# A minibinder interface with a Bacteroides carboxypeptidase-like regulatory domain

The target was a carboxypeptidase-like regulatory domain-containing protein from Bacteroides, possibly just one domain of it. All structures and binding outcomes here were computed, and none was measured.

Target sequence: MSTLAQAQSITVKGNVVDSNGEPLIGVTITEHNTTNGAITDINGNFSITCAKGATLKFSYIGYKDVIKTATGTNLKVVLTEDSQALDEVVVVGYGTQKK

Starting design: SKEKIRRMFNQIVKLIAMTAEIRQLRAQGKGSAETRKRAFEIAKNHMKIRSQIYKELDDDDDDDPEVRRRIRRVIKRLDKRFFEIFDLILKNQ

Computed backbone of the complex, before any changes:
Amino acid sequence: MSTLAQAQSITVKGNVVDSNGEPLIGVTITEHNTTNGAITDINGNFSITCAKGATLKFSYIGYKDVIKTATGTNLKVVLTEDSQALDEVVVVGYGTQKK
Amino acid sequence: SKEKIRRMFNQIVKLIAMTAEIRQLRAQGKGSAETRKRAFEIAKNHMKIRSQIYKELDDDDDDDPEVRRRIRRVIKRLDKRFFEIFDLILKNQ
Repeated sequence: MSTLAQAQSITVKGNVVDSNGEPLIGVTITEHNTTNGAITDINGNFSITCAKGATLKFSYIGYKDVIKTATGTNLKVVLTEDSQALDEVVVVGYGTQKK
Repeated sequence: SKEKIRRMFNQIVKLIAMTAEIRQLRAQGKGSAETRKRAFEIAKNHMKIRSQIYKELDDDDDDDPEVRRRIRRVIKRLDKRFFEIFDLILKNQ
């Protein structure tokens, strides 16, 4: 009753999409404090075997990181674009707009 | 084929890495000729990898039009992000 999660391994599968539901290819999933990781495939699917209860970080260029806990065997993860990567000032100007 | 899709996936991962590289270069470099030279070198490699993926996509009798569509969409997205950052470097932004 009290020790069940301590040494258990779990395989977490899931799908990573953007805010429009489009699968995201090449998202990195990392297990915190380990070298264990995975990457989403051509359909946005991933599979990672990790410690039950592990912290998983989903990272993608131009998107905000998402943190999930490995408690289930199926995850749907939605990544939201990082507003700094989509700053329209980039397109308009020249000067660094000294922030 | 399965091997062809694996090659294209590995090349997409390289494009993702190059977009991260150009972003890092912008964050650390500022306005130097060396920074611009490195940006052009990264852009040259980006375009080379992009071209290789398109060649694989056009090579034939492939199986799954939905997979091809997804790959093209991902490449367009990465290309847009890469060149947005590249343009910032050229404008000393």

The starting design, a 93-residue helical minibinder, met the target through helices 1 and 3. On helix 1, Phe9 covered the target's Ile25 and Ile39 through Asp41, Val13 met Ile39, Ile16 lay over Gly26, and Thr19 and Arg23 rested against Ile61.

On helix 3, Ile71 and Val74 touched the target's Ile42 and Ile25, and Lys91 reached Tyr94. The binder's Arg70 and Arg81 hydrogen-bonded to Asn43 and Tyr63, while its Arg73 and Arg77 formed salt bridges with Glu22 and Asp18, respectively.

Each variant was built on, and compared with, the best design so far, called the template.

## Helix 1 and the end of helix 3

With T19S in place, the binder was predicted to underperform the template. Its Thr19 had leaned on the target's Ile61, and the serine variant could not be placed reliably. Serine keeps the hydroxyl but lacks the methyl group, which may have left too polar a surface facing the isoleucine.

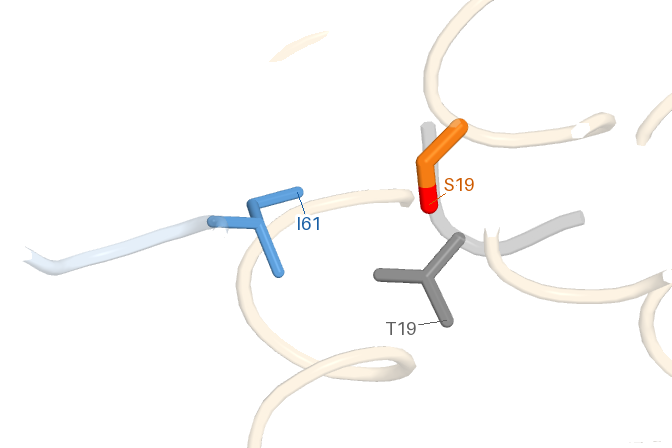
T19S beside the target's Ile61, with the old side chain gray, the new one orange and target residues blue. In every panel, a dashed line is a polar contact in that particular model; only those that persist from model to model count as bonds in the text.

The L88K variant's modelled grip on the target was looser than before. The binder's Leu88, late in helix 3, had only grazed the target's Val90, and with lysine the pose became uncertain. So faint a contact hardly explains the result.

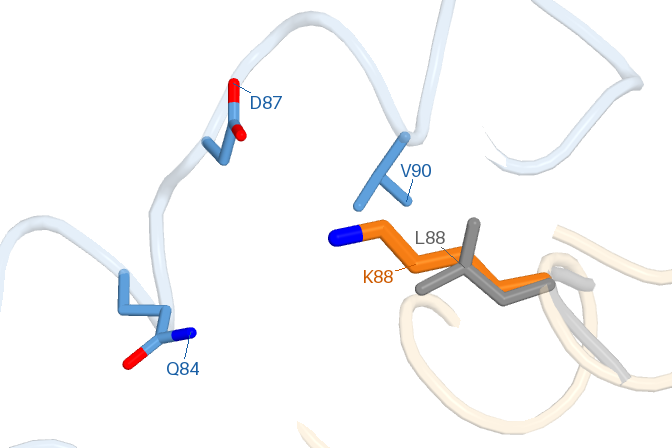
L88K laid onto the earlier design's pose, with the target's Gln84, Asp87 and Val90.

For I16A/A20Q, the bottom line was poorer predicted binding. The binder's Ile16 had covered the target's Gly26, and Ala20 had brushed Ile61. No dependable pose emerged. Glycine leaves room for a large neighbor, so alanine may have opened a gap, though glutamine could equally have crowded Ile61.

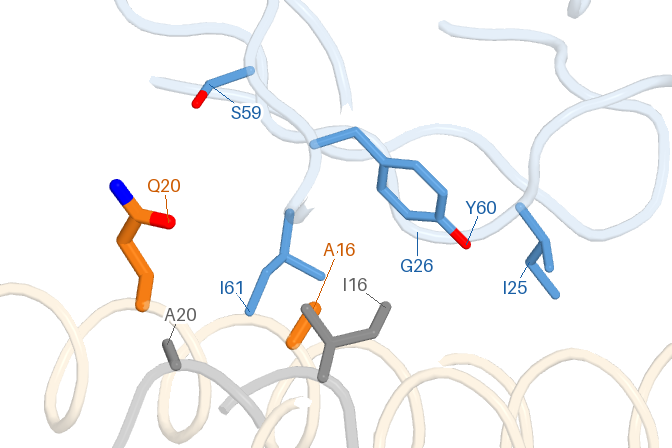
I16A/A20Q with the target's Ile25, Gly26, Ser59, Tyr60 and Ile61.

Taken as a pair, F9V/R23K appeared to favor binding in the model. The binder's Val9 kept the contact with the target's Ile25, gave up the phenylalanine's reach along Ile39 to Asp41, and met Ile42. Lys23 touched Ile61 more lightly than arginine had, while the binder's Ile16 gained the target's Tyr60. A smaller residue at position 9 may have let the helix settle better, but neither substitution was tested alone. This variant became the template.

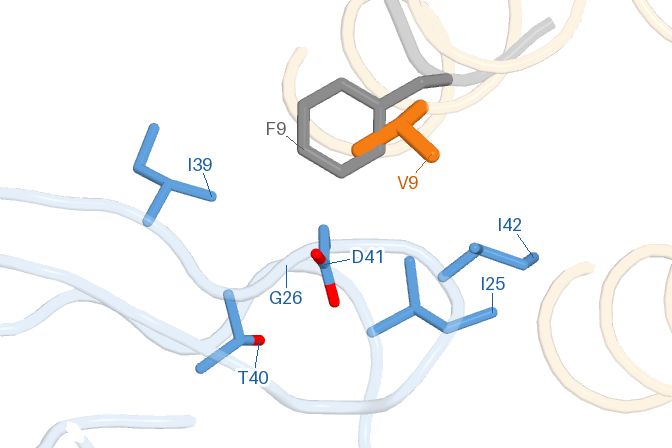
F9V with the target's Ile25, Gly26, Ile39, Thr40, Asp41 and Ile42.

## The arginines of helix 3

For R70Q/R81F, the predicted verdict on binding was unfavorable. The binder's Gln70 stayed against the target's Pro23 but hydrogen-bonded to Glu22 instead of Asn43. Phe81 settled onto the target's Ile61 and Gly62, which Arg81 only skimmed in this template. Elsewhere, the binder's Arg73 switched its salt bridge from Glu22 to Asp18, and Arg77 came to lie against Tyr63. The rearranged polar contacts may have cost more than the ring added.

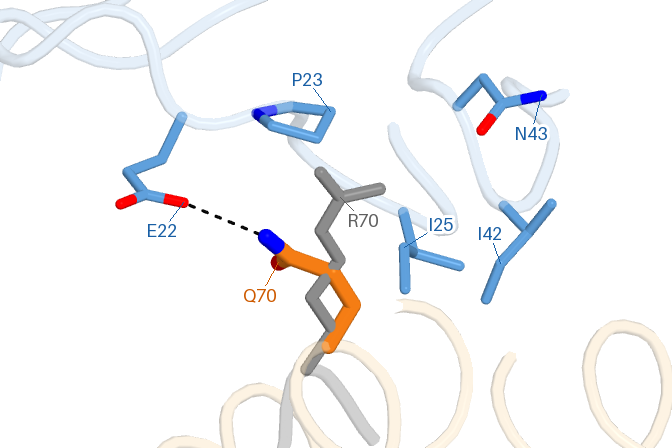
R70Q with the target's Glu22, Pro23, Ile25, Ile42 and Asn43.

The K23R/R70Q variant's modelled engagement with the target faded sharply. The binder's Lys23 had been at the fringe of the target's Ile61, while Arg70 had lain on Pro23 and bonded to Asn43. The variant found no convincing pose. Arg23 had been compatible with the starting complex, which cast suspicion on Gln70, although the two effects could not be separated.

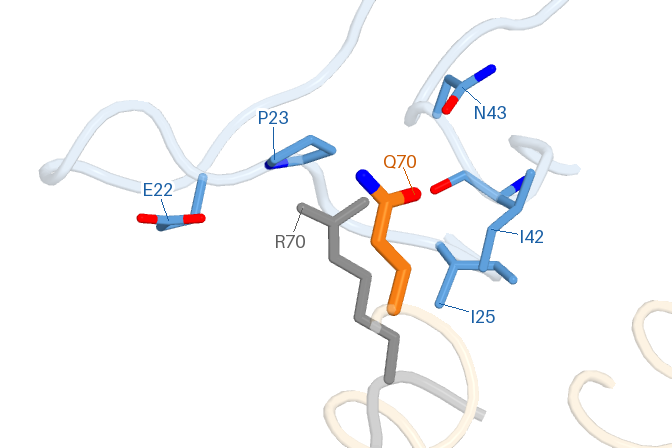
R70Q, from K23R/R70Q, with the target's Glu22, Pro23, Ile25, Ile42 and Asn43.

With R70Y/R77H in place, the binder was predicted to fall far short of the template. In the template, its Arg70 bonded to the target's Asn43 and its Arg77 to Tyr63. The variant's placement was unresolved. Both rings lack arginine's flexible reach and dependable positive charge, which plausibly mattered beside the target's acidic loops.

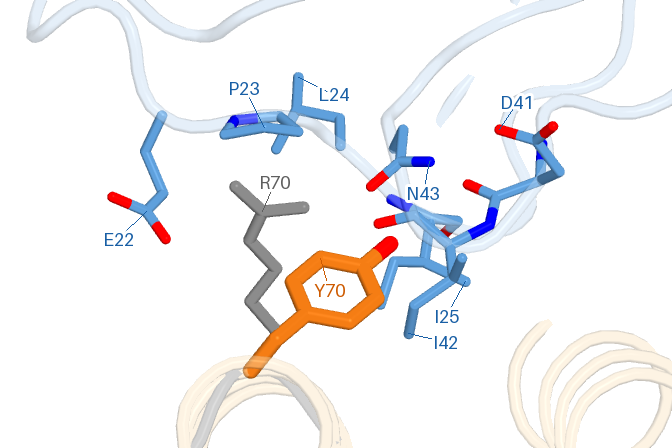
R70Y laid onto the earlier design's pose, with the target's Glu22 through Ile25 and Asp41 through Asn43.

The R70Q/R73E variant's computed grip was much looser than before. Besides replacing Asn43's partner, it removed the binder's Arg73, which had lain along the target's Glu22 in a salt bridge. No trustworthy pose resulted. Glutamate near Glu22 and Asp18 would be expected to repel them, possibly compounding the change at position 70.

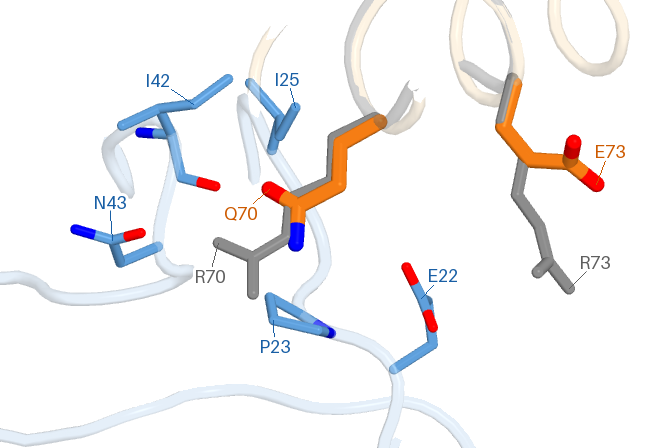
R70Q/R73E laid onto the earlier design's pose, with the target's Glu22, Pro23, Ile25, Ile42 and Asn43.

## Around the target's Ile25 and Ile61

I12L came down to much poorer predicted binding. The binder's Ile12, on helix 1, had sat against the target's Ile25, and the leucine variant had no well-defined position. The two residues match in size and differ in branching, which suggests that this spot required a particular shape as well as hydrophobicity.

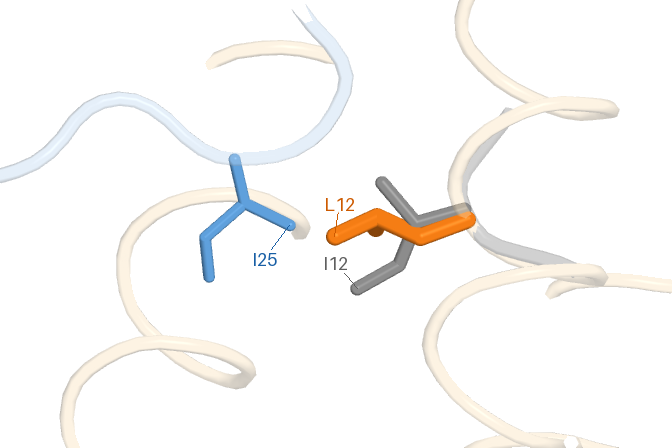
I12L laid onto the earlier design's pose, with the target's Ile25.

Taken on its own, L78P appeared to disfavor binding strongly in the model. The binder's Leu78 had made only glancing contact with the target's Ile61, and the variant could not be docked with confidence. Proline lacks the backbone hydrogen a helix needs, so it probably distorted helix 3 amid its binding residues.

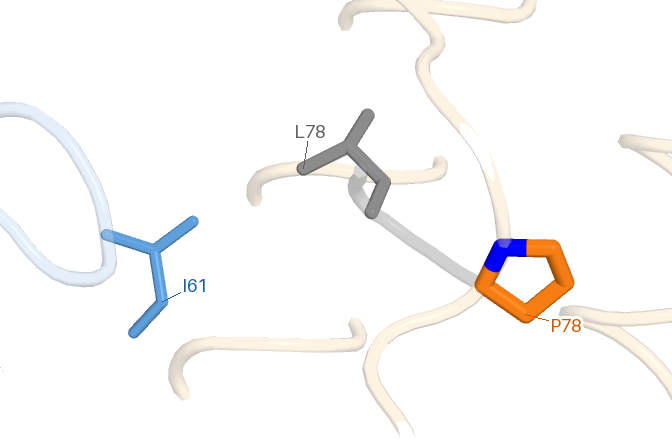
L78P laid onto the earlier design's pose, with the target's Ile61.

The computed verdict on T19W/R70I was strongly unfavorable. The binder's Thr19 had touched the target's Ile61, and Arg70 had engaged Pro23 and Asn43. The model offered no reliable arrangement for the variant. Tryptophan may have been too bulky, and isoleucine's side chain cannot hydrogen-bond to Asn43, so either could have been responsible.

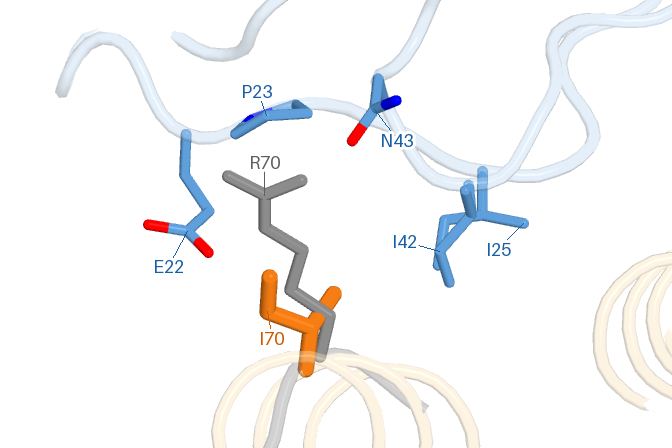
R70I laid onto the earlier design's pose, with the target's Glu22, Pro23, Ile25, Ile42 and Asn43.

## Position 81 and the Gly62 loop

The R81Y variant's engagement with the target likely intensified, according to the prediction. Where the binder's Arg81 had skimmed the target's Ile61 and Gly62, tyrosine rested on Gly62 and reached Leu86. The binder's Arg77 also gained a hydrogen bond to the Ile61 backbone and lay against Tyr63. A flat ring plausibly suited the exposed backbone at the glycine. Phenylalanine had made contact there too, but was tried only alongside R70Q. Tyr81 was carried forward.

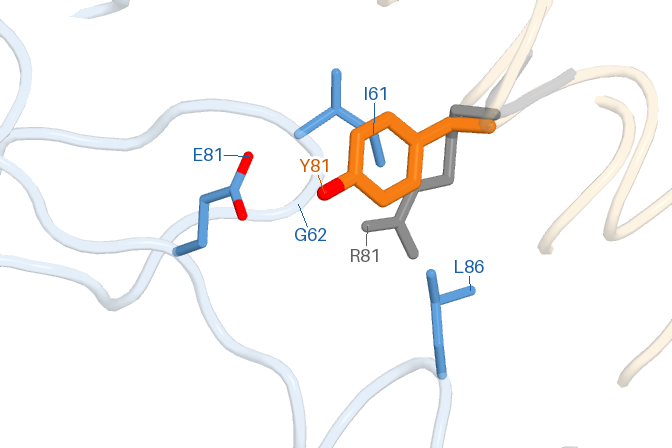
R81Y, with the old binder laid onto the new pose, beside the target's Ile61, Gly62, Glu81 and Leu86.

With R26W/Y81H in place, the binder was expected to underperform the template. Its position 26 had no lasting target contact with either side chain. His81 only brushed the target's Ile61 and Gly62 and no longer reached Leu86. The smaller, more polar ring was the likelier cause, though an indirect effect of Trp26 remained possible.

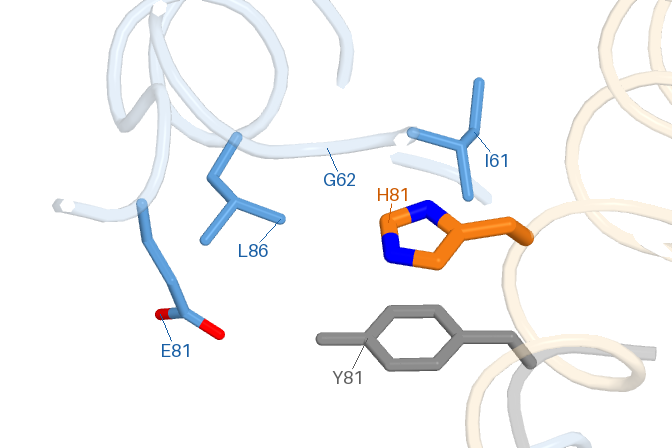
Y81H with the target's Ile61, Gly62, Glu81 and Leu86.

## The helix 1 face and the interface margins

The I16E/R69E variant's predicted grip was far looser than before. The pose shifted, with the binder's Glu16 lying against the target's Tyr60 and Ile61, where Ile16 had covered Gly26. Glu69 lost the salt bridge that Arg69 had made with the target's Glu22. The binder's Arg73 also stopped resting on Glu22, while Arg77 gained a hydrogen bond to Tyr60. One acid on a nonpolar patch and another near an acidic loop could both have contributed.

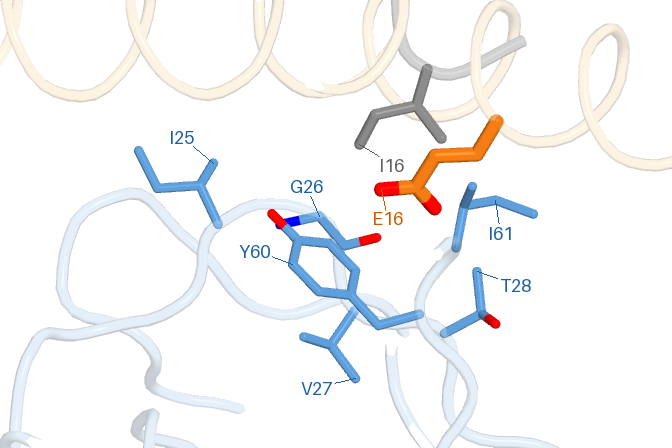
I16E with the target's Ile25, Gly26, Val27, Thr28, Tyr60 and Ile61.

For T19A/A27F, the upshot was improved predicted binding. The binder's Ala19 kept the threonine's contact with the target's Ile61, and position 27 had no persistent contact before or after. The binder's Leu88 lost a contact with the target's Val89. These contacts did not explain the gain. A small side chain without a hydroxyl may suit Ile61, consistent with the serine result, but Phe27 could have helped indirectly. Both substitutions entered the template.

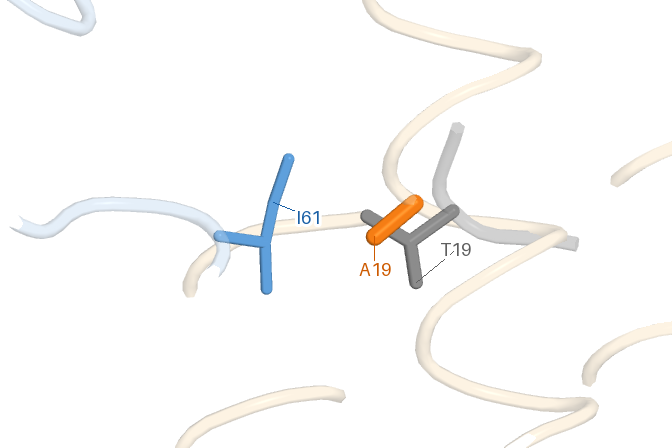
T19A beside the target's Ile61.

By itself, E34A appeared binding-neutral in the model. Neither glutamate nor alanine at this helix 2 position held a contact with the target. The binder's Val13 lost its contact with the target's Ile39 at no evident cost. The template kept Glu34.

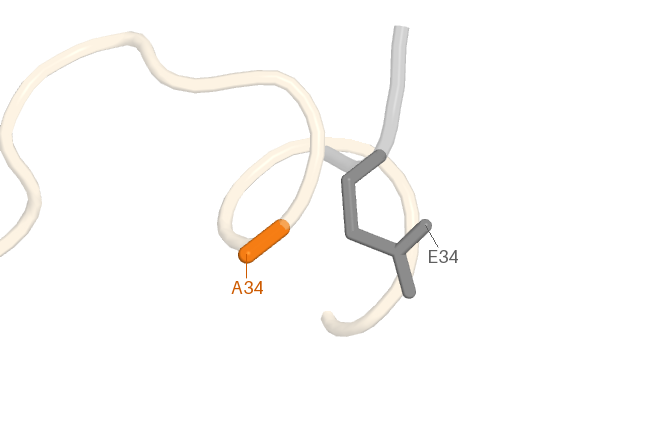
E34A, with no target residue close enough to be drawn.

## The final interface

The best design carried F9V/T19A/R23K/A27F/R81Y. It was predicted to bind far better than the starting design, and its interface was modelled with confidence.

Final design: SKEKIRRMVNQIVKLIAMAAEIKQLRFQGKGSAETRKRAFEIAKNHMKIRSQIYKELDDDDDDDPEVRRRIRRVIKRLDKYFFEIFDLILKNQ

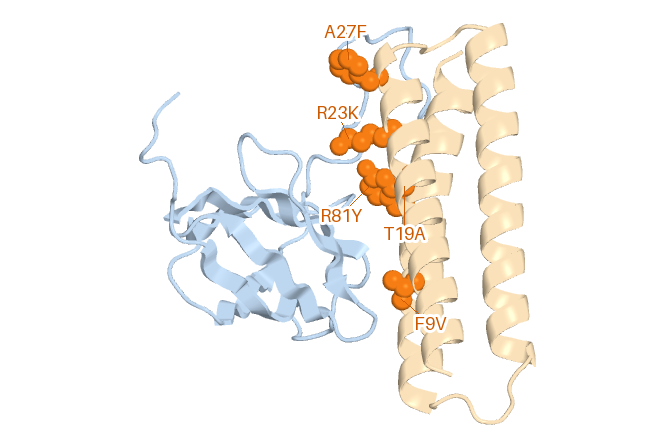
The whole final complex, with the target pale blue, the binder pale orange and side chains that differ from the start as orange spheres.

The predictions favored closely fitted aliphatic side chains over the target's Ile25, Gly26, Ile39, Ile42 and Ile61. The binder supplied Ile5, Val9, Ile12, Val13, Ile16 and Ala19 from helix 1, and Val67, Ile71 and Val74 from helix 3. Isoleucine was preferred to leucine at position 12.

Along helix 3, they favored keeping the binder's arginines: Arg69 for the target's Glu22, Arg70 for Pro23 and Asn43, Arg73 for Asp18 and Glu22, and Arg77 for Tyr60, Tyr63 and the Ile61 backbone. Every variant replacing Arg70 fared worse, though each had a second substitution. At position 81 they preferred tyrosine, which finally lay over the target's Ile61 and Gly62, while the binder's Glu84 met Leu86.

The predictions argued against serine at binder position 19, proline within helix 3 and lysine at 88. On the less certain evidence of paired substitutions, they also disfavored a small or acidic residue at 16, great bulk at 19, histidine at 81, and acids facing the target's Asp18 and Glu22.